A nanobody against a MarR family transcriptional regulator

The starting design was a nanobody that sat with all three of its CDR loops against a MarR family transcriptional regulator from Eubacteriales.

Target sequence: MKNSIRSNTLHGSLMRLNRLHRKMAHYKFKEVNLTEGKPKILDILLNNPGCSQRELANMCRLEPATITSILSGMEKEELIYRERNPKDKRILNVFLTEKGIEAQKEVGRVFLELDEICFDGFSEEEKTQTIEMLNRLYENLAKKKLEYKEREK

Starting nanobody: QLQLQESGPGLVKPSETLSLTCTVSGGSVINANYASGWIRQPPGKGLEWIGHIVGPRFTNYNPSLENRVTISVDTSKNQFSLKLSSVTAADTAVYYCARFRLRKPGETTLDYRGQGTLVTVSS

Folding the sequences together gives this model.
């Protein structure tokens, strides 16, 4: 059920944009079977091939059972493979297959396509300014979040 | 085009550590398709695989050498290195840095190697 959100406020604009952006990303990722946590895992493994399952869970900020479930599915889809660590057989190290590397390229393409759609008719200066303004909003919230965390003591 | 270039001393004294660096150009030292590693050829003998590294930390070493071998990556310089400790005359060889394509679990193939550098272990 959708709630009415006013479009003339920061809250309303952010909610409408985020909801539609997520929906568009979902449709595009579904076409290439990259749902749930897979895009983030693929991105991490591109730059950290051979990291352990534990390291991957920490970088994704996911519970061990959750990462294990996602990795099992990705292995069945042949996006990754796992090898026992030669120095400690209790450790599993995670690698991208060639199919996994191609899937990671698809993740990048999806977001580039969404950026193009969002920025249609924008100048390069407008694109830069938009990103800068969003980063400033994030930084203000992040600073305030730290203050609220202190008050909860 | 990807290029690999070995550098390091050509003469090492017995019991010391052999240290070589491979500079990667035309590509990144970290690549999910590849392992970076070392092979060597002693005089009059065949090629011997020393070991390789995948990403920044996942290493595999030849069991006959593993107690003396360290392979590491320096991403800021786009380099990877070999250290072989406690060398003897038996470690005299032409050393090649190499890039191995990762195919399937446990399968690698040699895709590229450098020109090689002779390292002599001698007093």
């Amino acid at each position: 059920m959708k709630n009415s959100i006013r479009s003339n406020t920061l809250h309303g604009s952010l909610m409408r944009l985020n909801r539609l952006h997520r929906k568009m990303a979902h449709y595009k990722f579904k076409e290439v079977n990259l749902t749930e946590g897979k895009p983030k895992i693929l991105d991490i493994l591109l730059n950290n091939p051979g990291c352990s399952q534990r390291e991957l869970a920490n970088m994704c900020r996911l519970e061990p059972a959750t990462i294990t479930s996602i990795l099992s599915g990705m292995e069945k889809e042949e996006l990754i493979y796992r090898e026992r660590n030669p120095k400690d057989k209790r450790i599993l190290n995670v690698f991208l297959t060639e199919k996994g590397i191609e899937a990671q390229k698809e993740v990048g393409r999806v977001f580039l396509e969404l950026d193009e759609i969002c920025f249609d008719g924008f100048s390069e200066e407008e694109k830069t300014q938009t990103i800068e303004m969003l980063n400033r909003l994030y930084e203000n919230l992040a600073k305030k979040k730290l203050e609220y965390k202190e008050r909860e003591k | 085009q990807l290029q690999l270039q070995e550098s390091g001393p050509g003469l090492v004294k017995p019991s010391e550590t052999l240290s070589l660096t491979c500079t990667v150009s035309g590509g990144s030292v970290i690549n999910a398709n590849y392992a970076s590693g070392w092979i060597r050829q002693p005089p009059g003998k065949g090629l011997e695989w020393i070991g390789h590294i995948v990403g920044p930390r996942f290493t595999n070493y030849n069991p006959s050498l593993e107690n003396r071998v360290t392979i590491s990556v320096d991403t800021s310089k786009n380099q990877f290195s070999l250290k072989l400790s406690s060398v003897t005359a038996a470690d005299t060889a032409v050393y090649y840095c190499a890039r191995f394509r990762l195919r399937k679990p446990g399968e690698t193939t040699l895709d590229y190697r450098g020109q090689g550098t002779l390292v002599t272990v001698s007093s």

Every structure and binding effect described here was predicted, and none was measured. Residues are numbered sequentially along each chain, not by an antibody scheme.

In CDR1, Ile30 rested on the target's Pro49, and Ala32 on its Leu46 and Ile101. In CDR2, Val54 lay against target Pro49 and Phe95, while Phe58 covered Gly50, Pro86, Asn93 and Phe95. Nearby, Arg57 formed a salt bridge with target Glu55, and Thr59 a hydrogen bond with Lys87. From CDR3, Arg101 paired with target Glu98, Pro105 leaned on Tyr81, and the backbone of Gly106 hydrogen-bonded to Glu83. Each variant was made from, and compared with, the best nanobody so far, called the working design.

1. The predicted affinity of the asparagine 33 to glycine variant came out far behind that of the starting design. In CDR1, Asn33 had only grazed target Glu98 and Ile101, yet with glycine the nanobody could not be placed reliably on the target. Such light contacts did not explain the loss, though glycine may have made the loop too flexible.

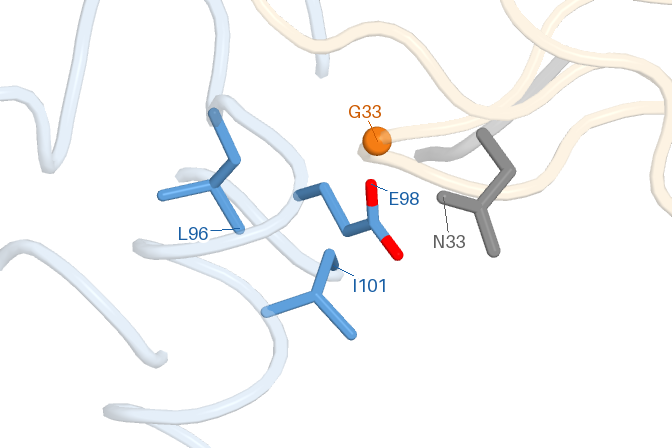
Asparagine 33 to glycine, with the old side chain in gray, the new residue in orange, and target Leu96, Glu98 and Ile101 in blue. These views use one predicted model apiece and draw its polar contacts as dashes; only those that persist from model to model count as bonds in the text.

2. With valine 54 to leucine, predicted binding weakened sharply. Val54 in CDR2 had fitted against the rings of target Pro49 and Phe95, and the variant had no convincing bound arrangement. Leucine is also hydrophobic, so its longer reach or different branching may have been the difficulty.

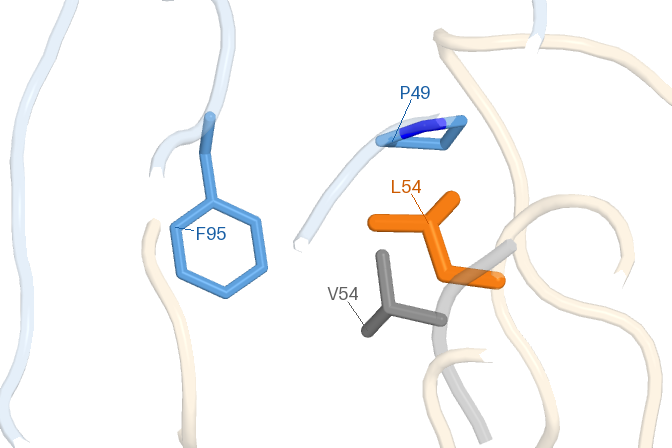
Valine 54 to leucine, beside target Pro49 and Phe95.

3. Built into the working design, the valine 54 to phenylalanine swap greatly loosened modelled binding. An aromatic ring could in principle have stacked on target Pro49 or Phe95, but no dependable complex emerged. Together with the leucine result, this suggested that extra hydrophobic bulk was a poor substitute for valine's compact fit.

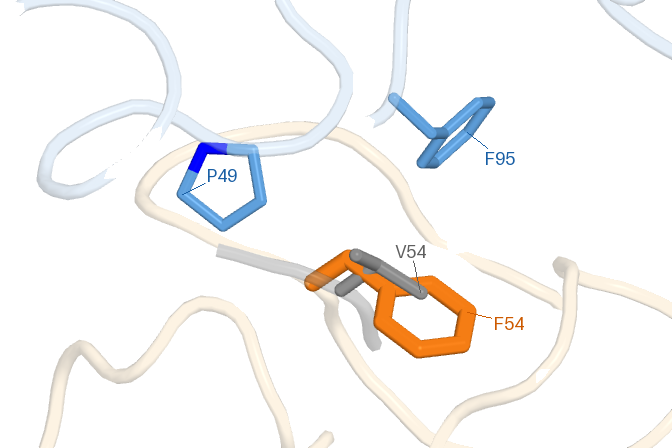
Valine 54 to phenylalanine, with target Pro49 and Phe95.

4. Set against the working design, the alanine 32 to tryptophan variant fell far behind in computed affinity. Alanine's methyl group had nestled against Leu46 and Ile101, both on target helices. With tryptophan, the nanobody's position became uncertain, plausibly because a space suited to a methyl could not hold a double ring.

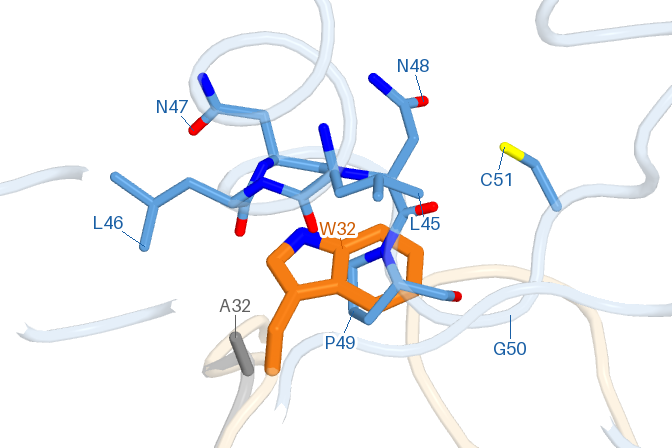
Alanine 32 to tryptophan, laid onto the working design's pose beside the target stretch from Leu45 to Cys51.

5. With glycine 55 to tryptophan and phenylalanine 58 to asparagine, expected binding dropped steeply. Gly55 had only brushed target Pro49, whereas Phe58 had spread across the patch around Pro86 and Phe95. The variant found no clear seat on the target. Either added bulk or the loss of the phenyl ring could have upset CDR2, and the two effects could not be separated.

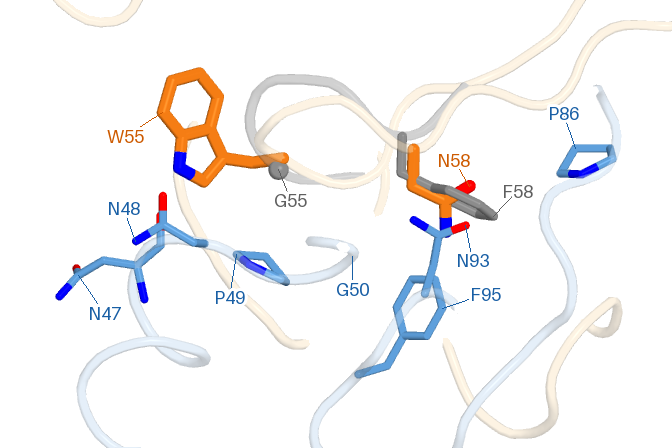
Glycine 55 to tryptophan and phenylalanine 58 to asparagine, overlaid on the working design's pose near target Pro49, Pro86, Asn93 and Phe95.

6. Introduced together, alanine 32 to serine and phenylalanine 58 to isoleucine loosened predicted binding severely. Serine brought a polar hydroxyl to a position that had faced the target's greasy Leu46 and Ile101, and isoleucine replaced a broad, flat ring with a branched chain. Either might have spoiled the packing, but the complex was too uncertain to show new contacts.

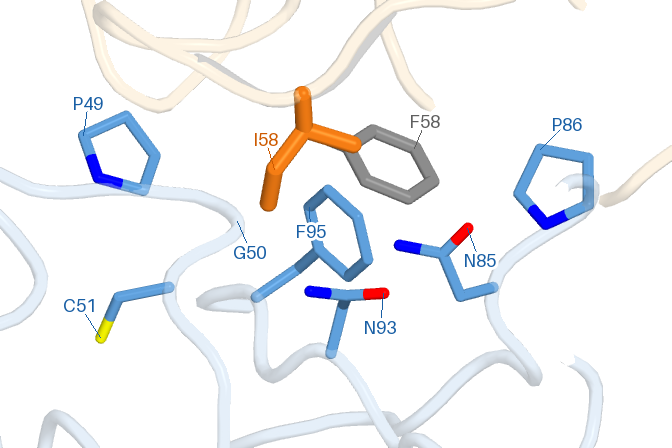
Phenylalanine 58 to isoleucine, laid onto the working design's pose among target Gly50, Pro86, Asn93 and Phe95.

7. The modelled affinity of the arginine 57 to lysine variant came out about even with the working design. Lysine kept the salt bridge from CDR2 to target Glu55, which suggested that either positive side chain could serve there. The swap was not carried forward, and the starting sequence remained the working design.

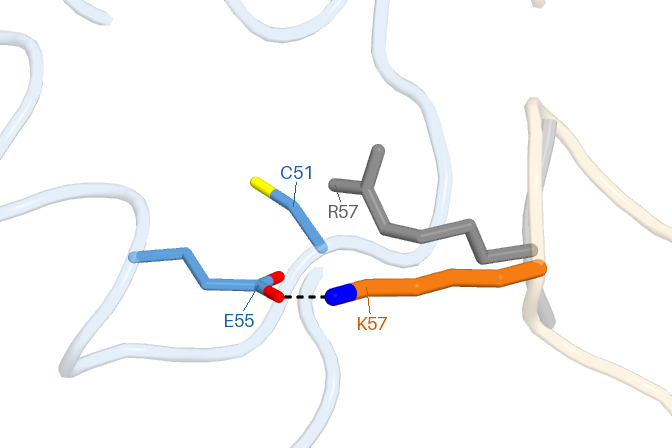
Arginine 57 to lysine, near target Cys51 and Glu55.

8. With leucine 102 to arginine, predicted binding improved. Leucine in CDR3 had made only glancing contact with target Tyr81, but arginine formed a salt bridge with Glu83 on the same strand. Elsewhere, the nanobody's Phe58 and Pro105 gained packing against Glu83, and its Arg103 paired with target Glu98. A positive charge appeared to suit this acidic surface, and the variant became the working design.

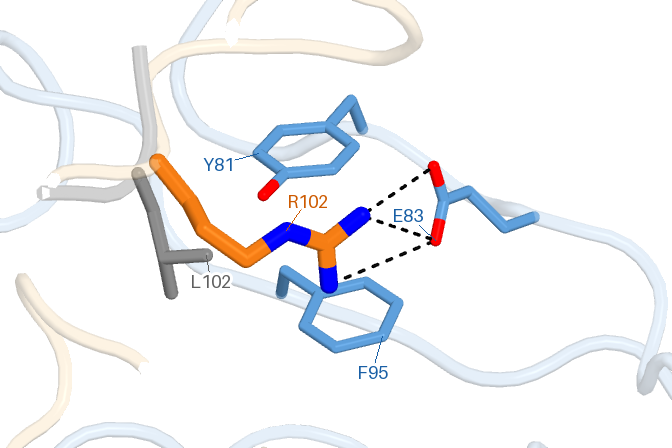
Leucine 102 to arginine, with target Tyr81, Glu83 and Phe95.

9. Engineered into the working design, asparagine 60 to valine and lysine 104 to glycine tightened computed binding. Before and after, position 60 in CDR2 only skimmed target Pro86, and position 104 in CDR3 hardly met Tyr81. The contacts did not explain the gain, and neither swap could be credited alone. Both were carried forward alongside Arg102.

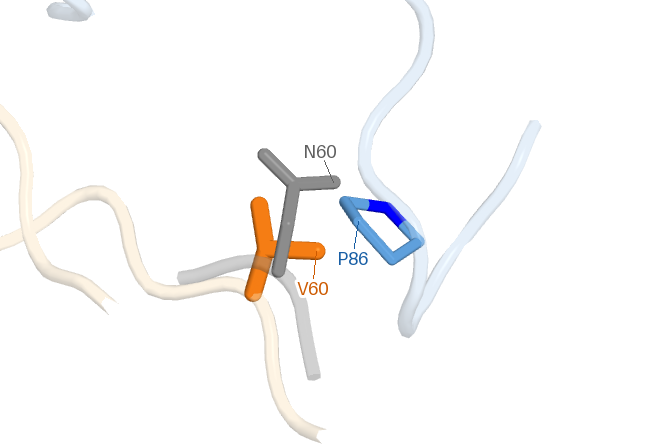
Asparagine 60 to valine, next to target Pro86.

10. The expected affinity of the alanine 32 to leucine variant trailed the working design by a wide margin. Leucine matched the hydrophobic character of alanine's partners, target Leu46 and Ile101, yet it left no trustworthy bound structure. As with tryptophan, lack of room was the likely reason.

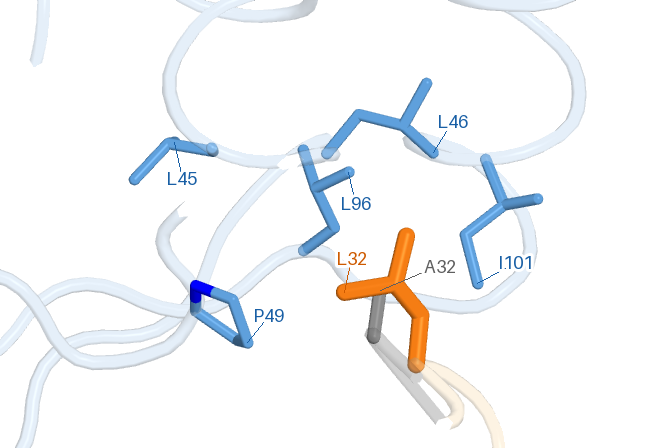
Alanine 32 to leucine, among target Leu45, Leu46, Pro49, Leu96 and Ile101.

11. With phenylalanine 58 to methionine, modelled binding became much weaker. The ring had been touching target Gly50, Glu83, Pro86, Asn93 and Phe95, and without it the nanobody's placement was unresolved. This variant isolated position 58, and it implied that a flexible hydrophobic chain could not stand in for a rigid aromatic face.

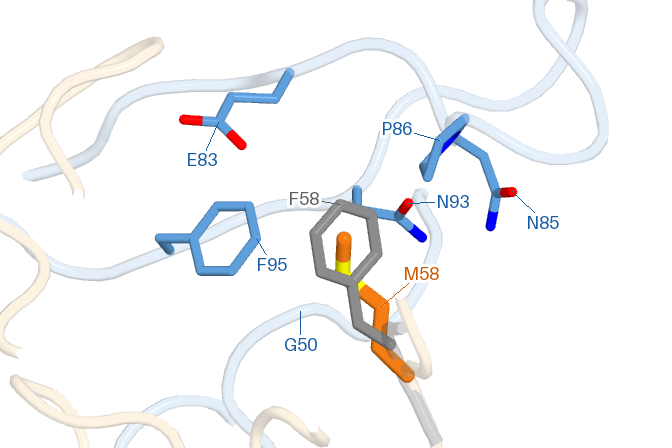
Phenylalanine 58 to methionine, with target Gly50, Glu83, Pro86, Asn93 and Phe95.

12. Placed in the working design, the glycine 55 to serine swap roughly preserved predicted binding. Where glycine had scarcely reached target Pro49, serine hydrogen-bonded to its backbone. The nanobody's Arg57 also gained packing against target Cys51 and Glu55 and a backbone hydrogen bond with Asn85. The new polar contacts may only have repaid the cost of displacing water, and Gly55 stayed.

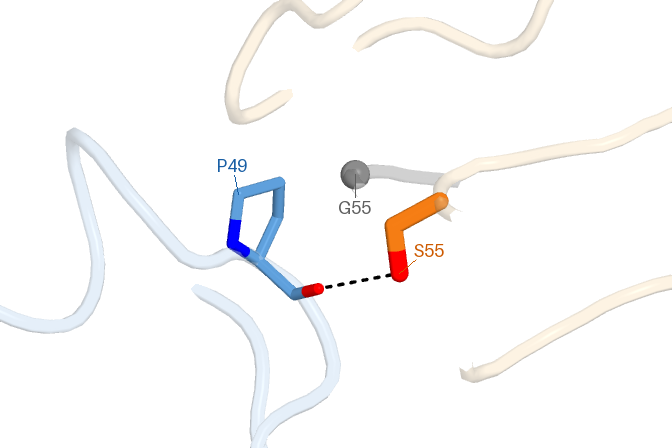
Glycine 55 to serine, beside target Pro49.

13. In computed affinity, the isoleucine 30 to leucine variant came out behind the working design. Ile30 in CDR1 had rested on target Pro49, whereas leucine made no lasting contact with the target. The two side chains are the same size, so the position of the branch probably decided which could meet the proline.

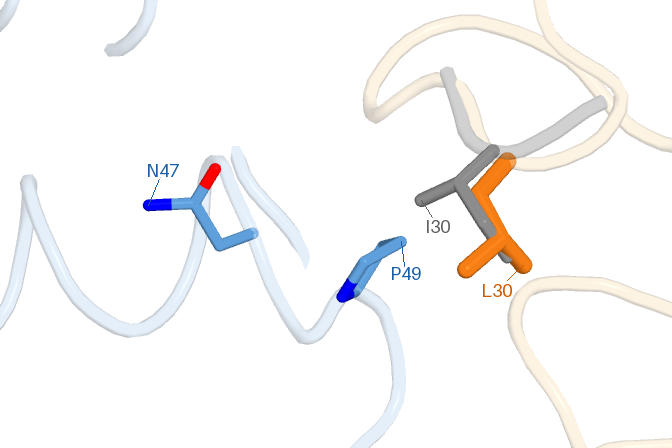
Isoleucine 30 to leucine, near target Asn47 and Pro49.

14. With valine 54 to histidine and proline 56 to arginine, predicted binding weakened. Histidine kept valine's contacts with target Pro49 and Phe95, so a larger residue could be accommodated, at least in this pairing. Pro56 had lightly touched Pro49, while arginine hydrogen-bonded to target Asn48 and the backbone of Asn47. Burying a polar ring or losing proline's rigidity may have outweighed those bonds, but neither swap was tested alone.

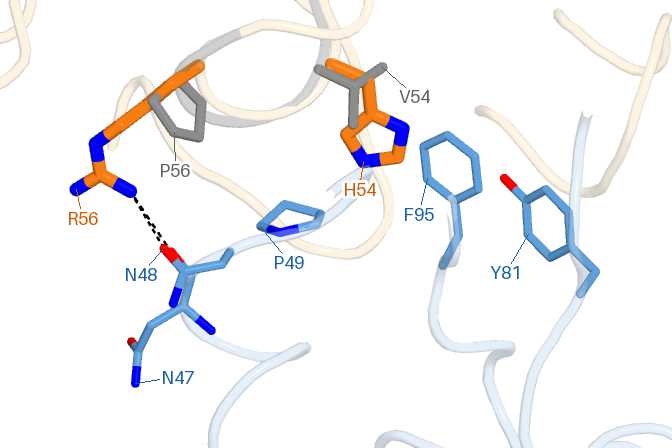
Valine 54 to histidine and proline 56 to arginine, with target Asn47, Asn48, Pro49, Tyr81 and Phe95.

15. Added to the working design, isoleucine 30 to leucine and arginine 102 to lysine loosened modelled binding. Leu30 again lost hold of target Pro49. Lys102 kept the salt bridge to target Glu83 and lay against Tyr81 and Phe95, although the nanobody's Arg103 lost its pairing with Glu98. Because the leucine swap had been unfavorable by itself, the decline could not be pinned on lysine.

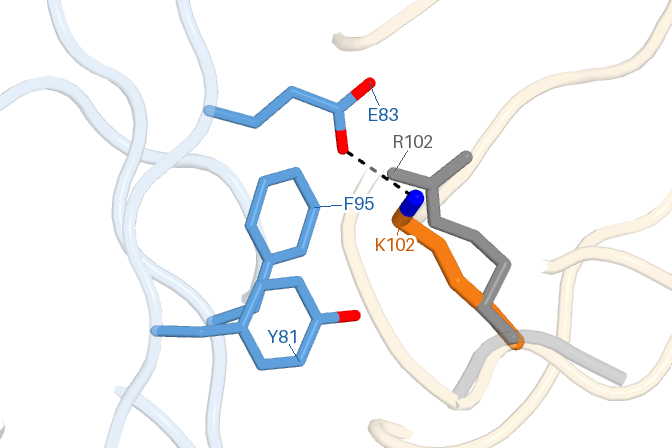
Arginine 102 to lysine, beside target Tyr81, Glu83 and Phe95.

16. The predicted affinity of the arginine 102 to isoleucine variant ended far below that of the working design. Isoleucine had no charge to offer target Glu83, and no well-defined complex was found. Since uncharged leucine had allowed the starting design to dock, isoleucine's branching near the backbone may have added to the cost.

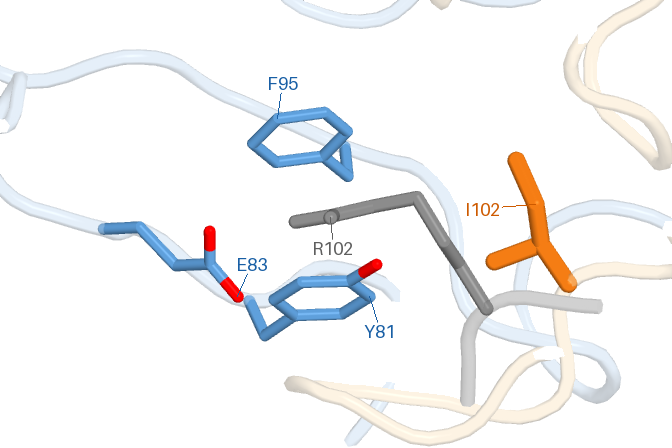
Arginine 102 to isoleucine, near target Tyr81, Glu83 and Phe95.

17. With asparagine 33 to leucine, computed binding improved. In the working design, Asn33 had come to rest against target Ile101, and leucine extended that contact to Thr97 and Glu98. The nanobody's Ala32 lost its contact with Ile101, and Arg103 its salt bridge to Glu98, but broader nonpolar packing near the start of this target helix apparently more than compensated. The swap was kept.

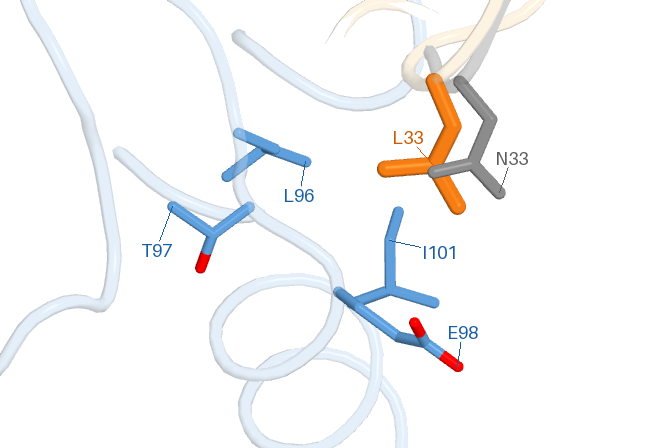
Asparagine 33 to leucine, with target Leu96, Thr97, Glu98 and Ile101.

That variant was the best overall, combining leucine 102 to arginine, asparagine 60 to valine, lysine 104 to glycine and asparagine 33 to leucine. Its predicted binding was far better than the starting design's, and its interface was modelled with moderate confidence.

Final nanobody: QLQLQESGPGLVKPSETLSLTCTVSGGSVINALYASGWIRQPPGKGLEWIGHIVGPRFTVYNPSLENRVTISVDTSKNQFSLKLSSVTAADTAVYYCARFRRRGPGETTLDYRGQGTLVTVSS

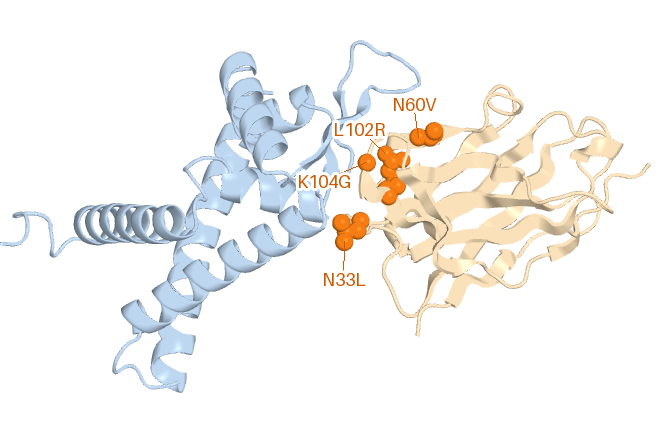
The whole final complex, with the target in pale blue, the nanobody in pale orange, and side chains that differ from the start as orange spheres.

The predictions favored a closely fitted hydrophobic center. It consisted of isoleucine at nanobody position 30 against target Pro49, a small alanine at 32 against Leu46, compact valine at 54 against Pro49 and Phe95, and an aromatic ring at 58 across Pro86, Asn93 and Phe95. Leucine at 33 carried that packing to target Thr97, Glu98 and Ile101.

Around this center, they favored positive side chains facing the target's glutamates, with arginine at 102 for Glu83 and either arginine or lysine at 57 for Glu55. The nanobody's Thr59, Arg101 and Pro105 also made contacts but were never varied, and Val60 and Gly104 were supported only as a pair. The changes to avoid, by these predictions, were bulk at 32, larger hydrophobic residues at 54, leucine at 30, glycine at 33, loss of the ring at 58, and a hydrophobic residue in place of the charge at 102.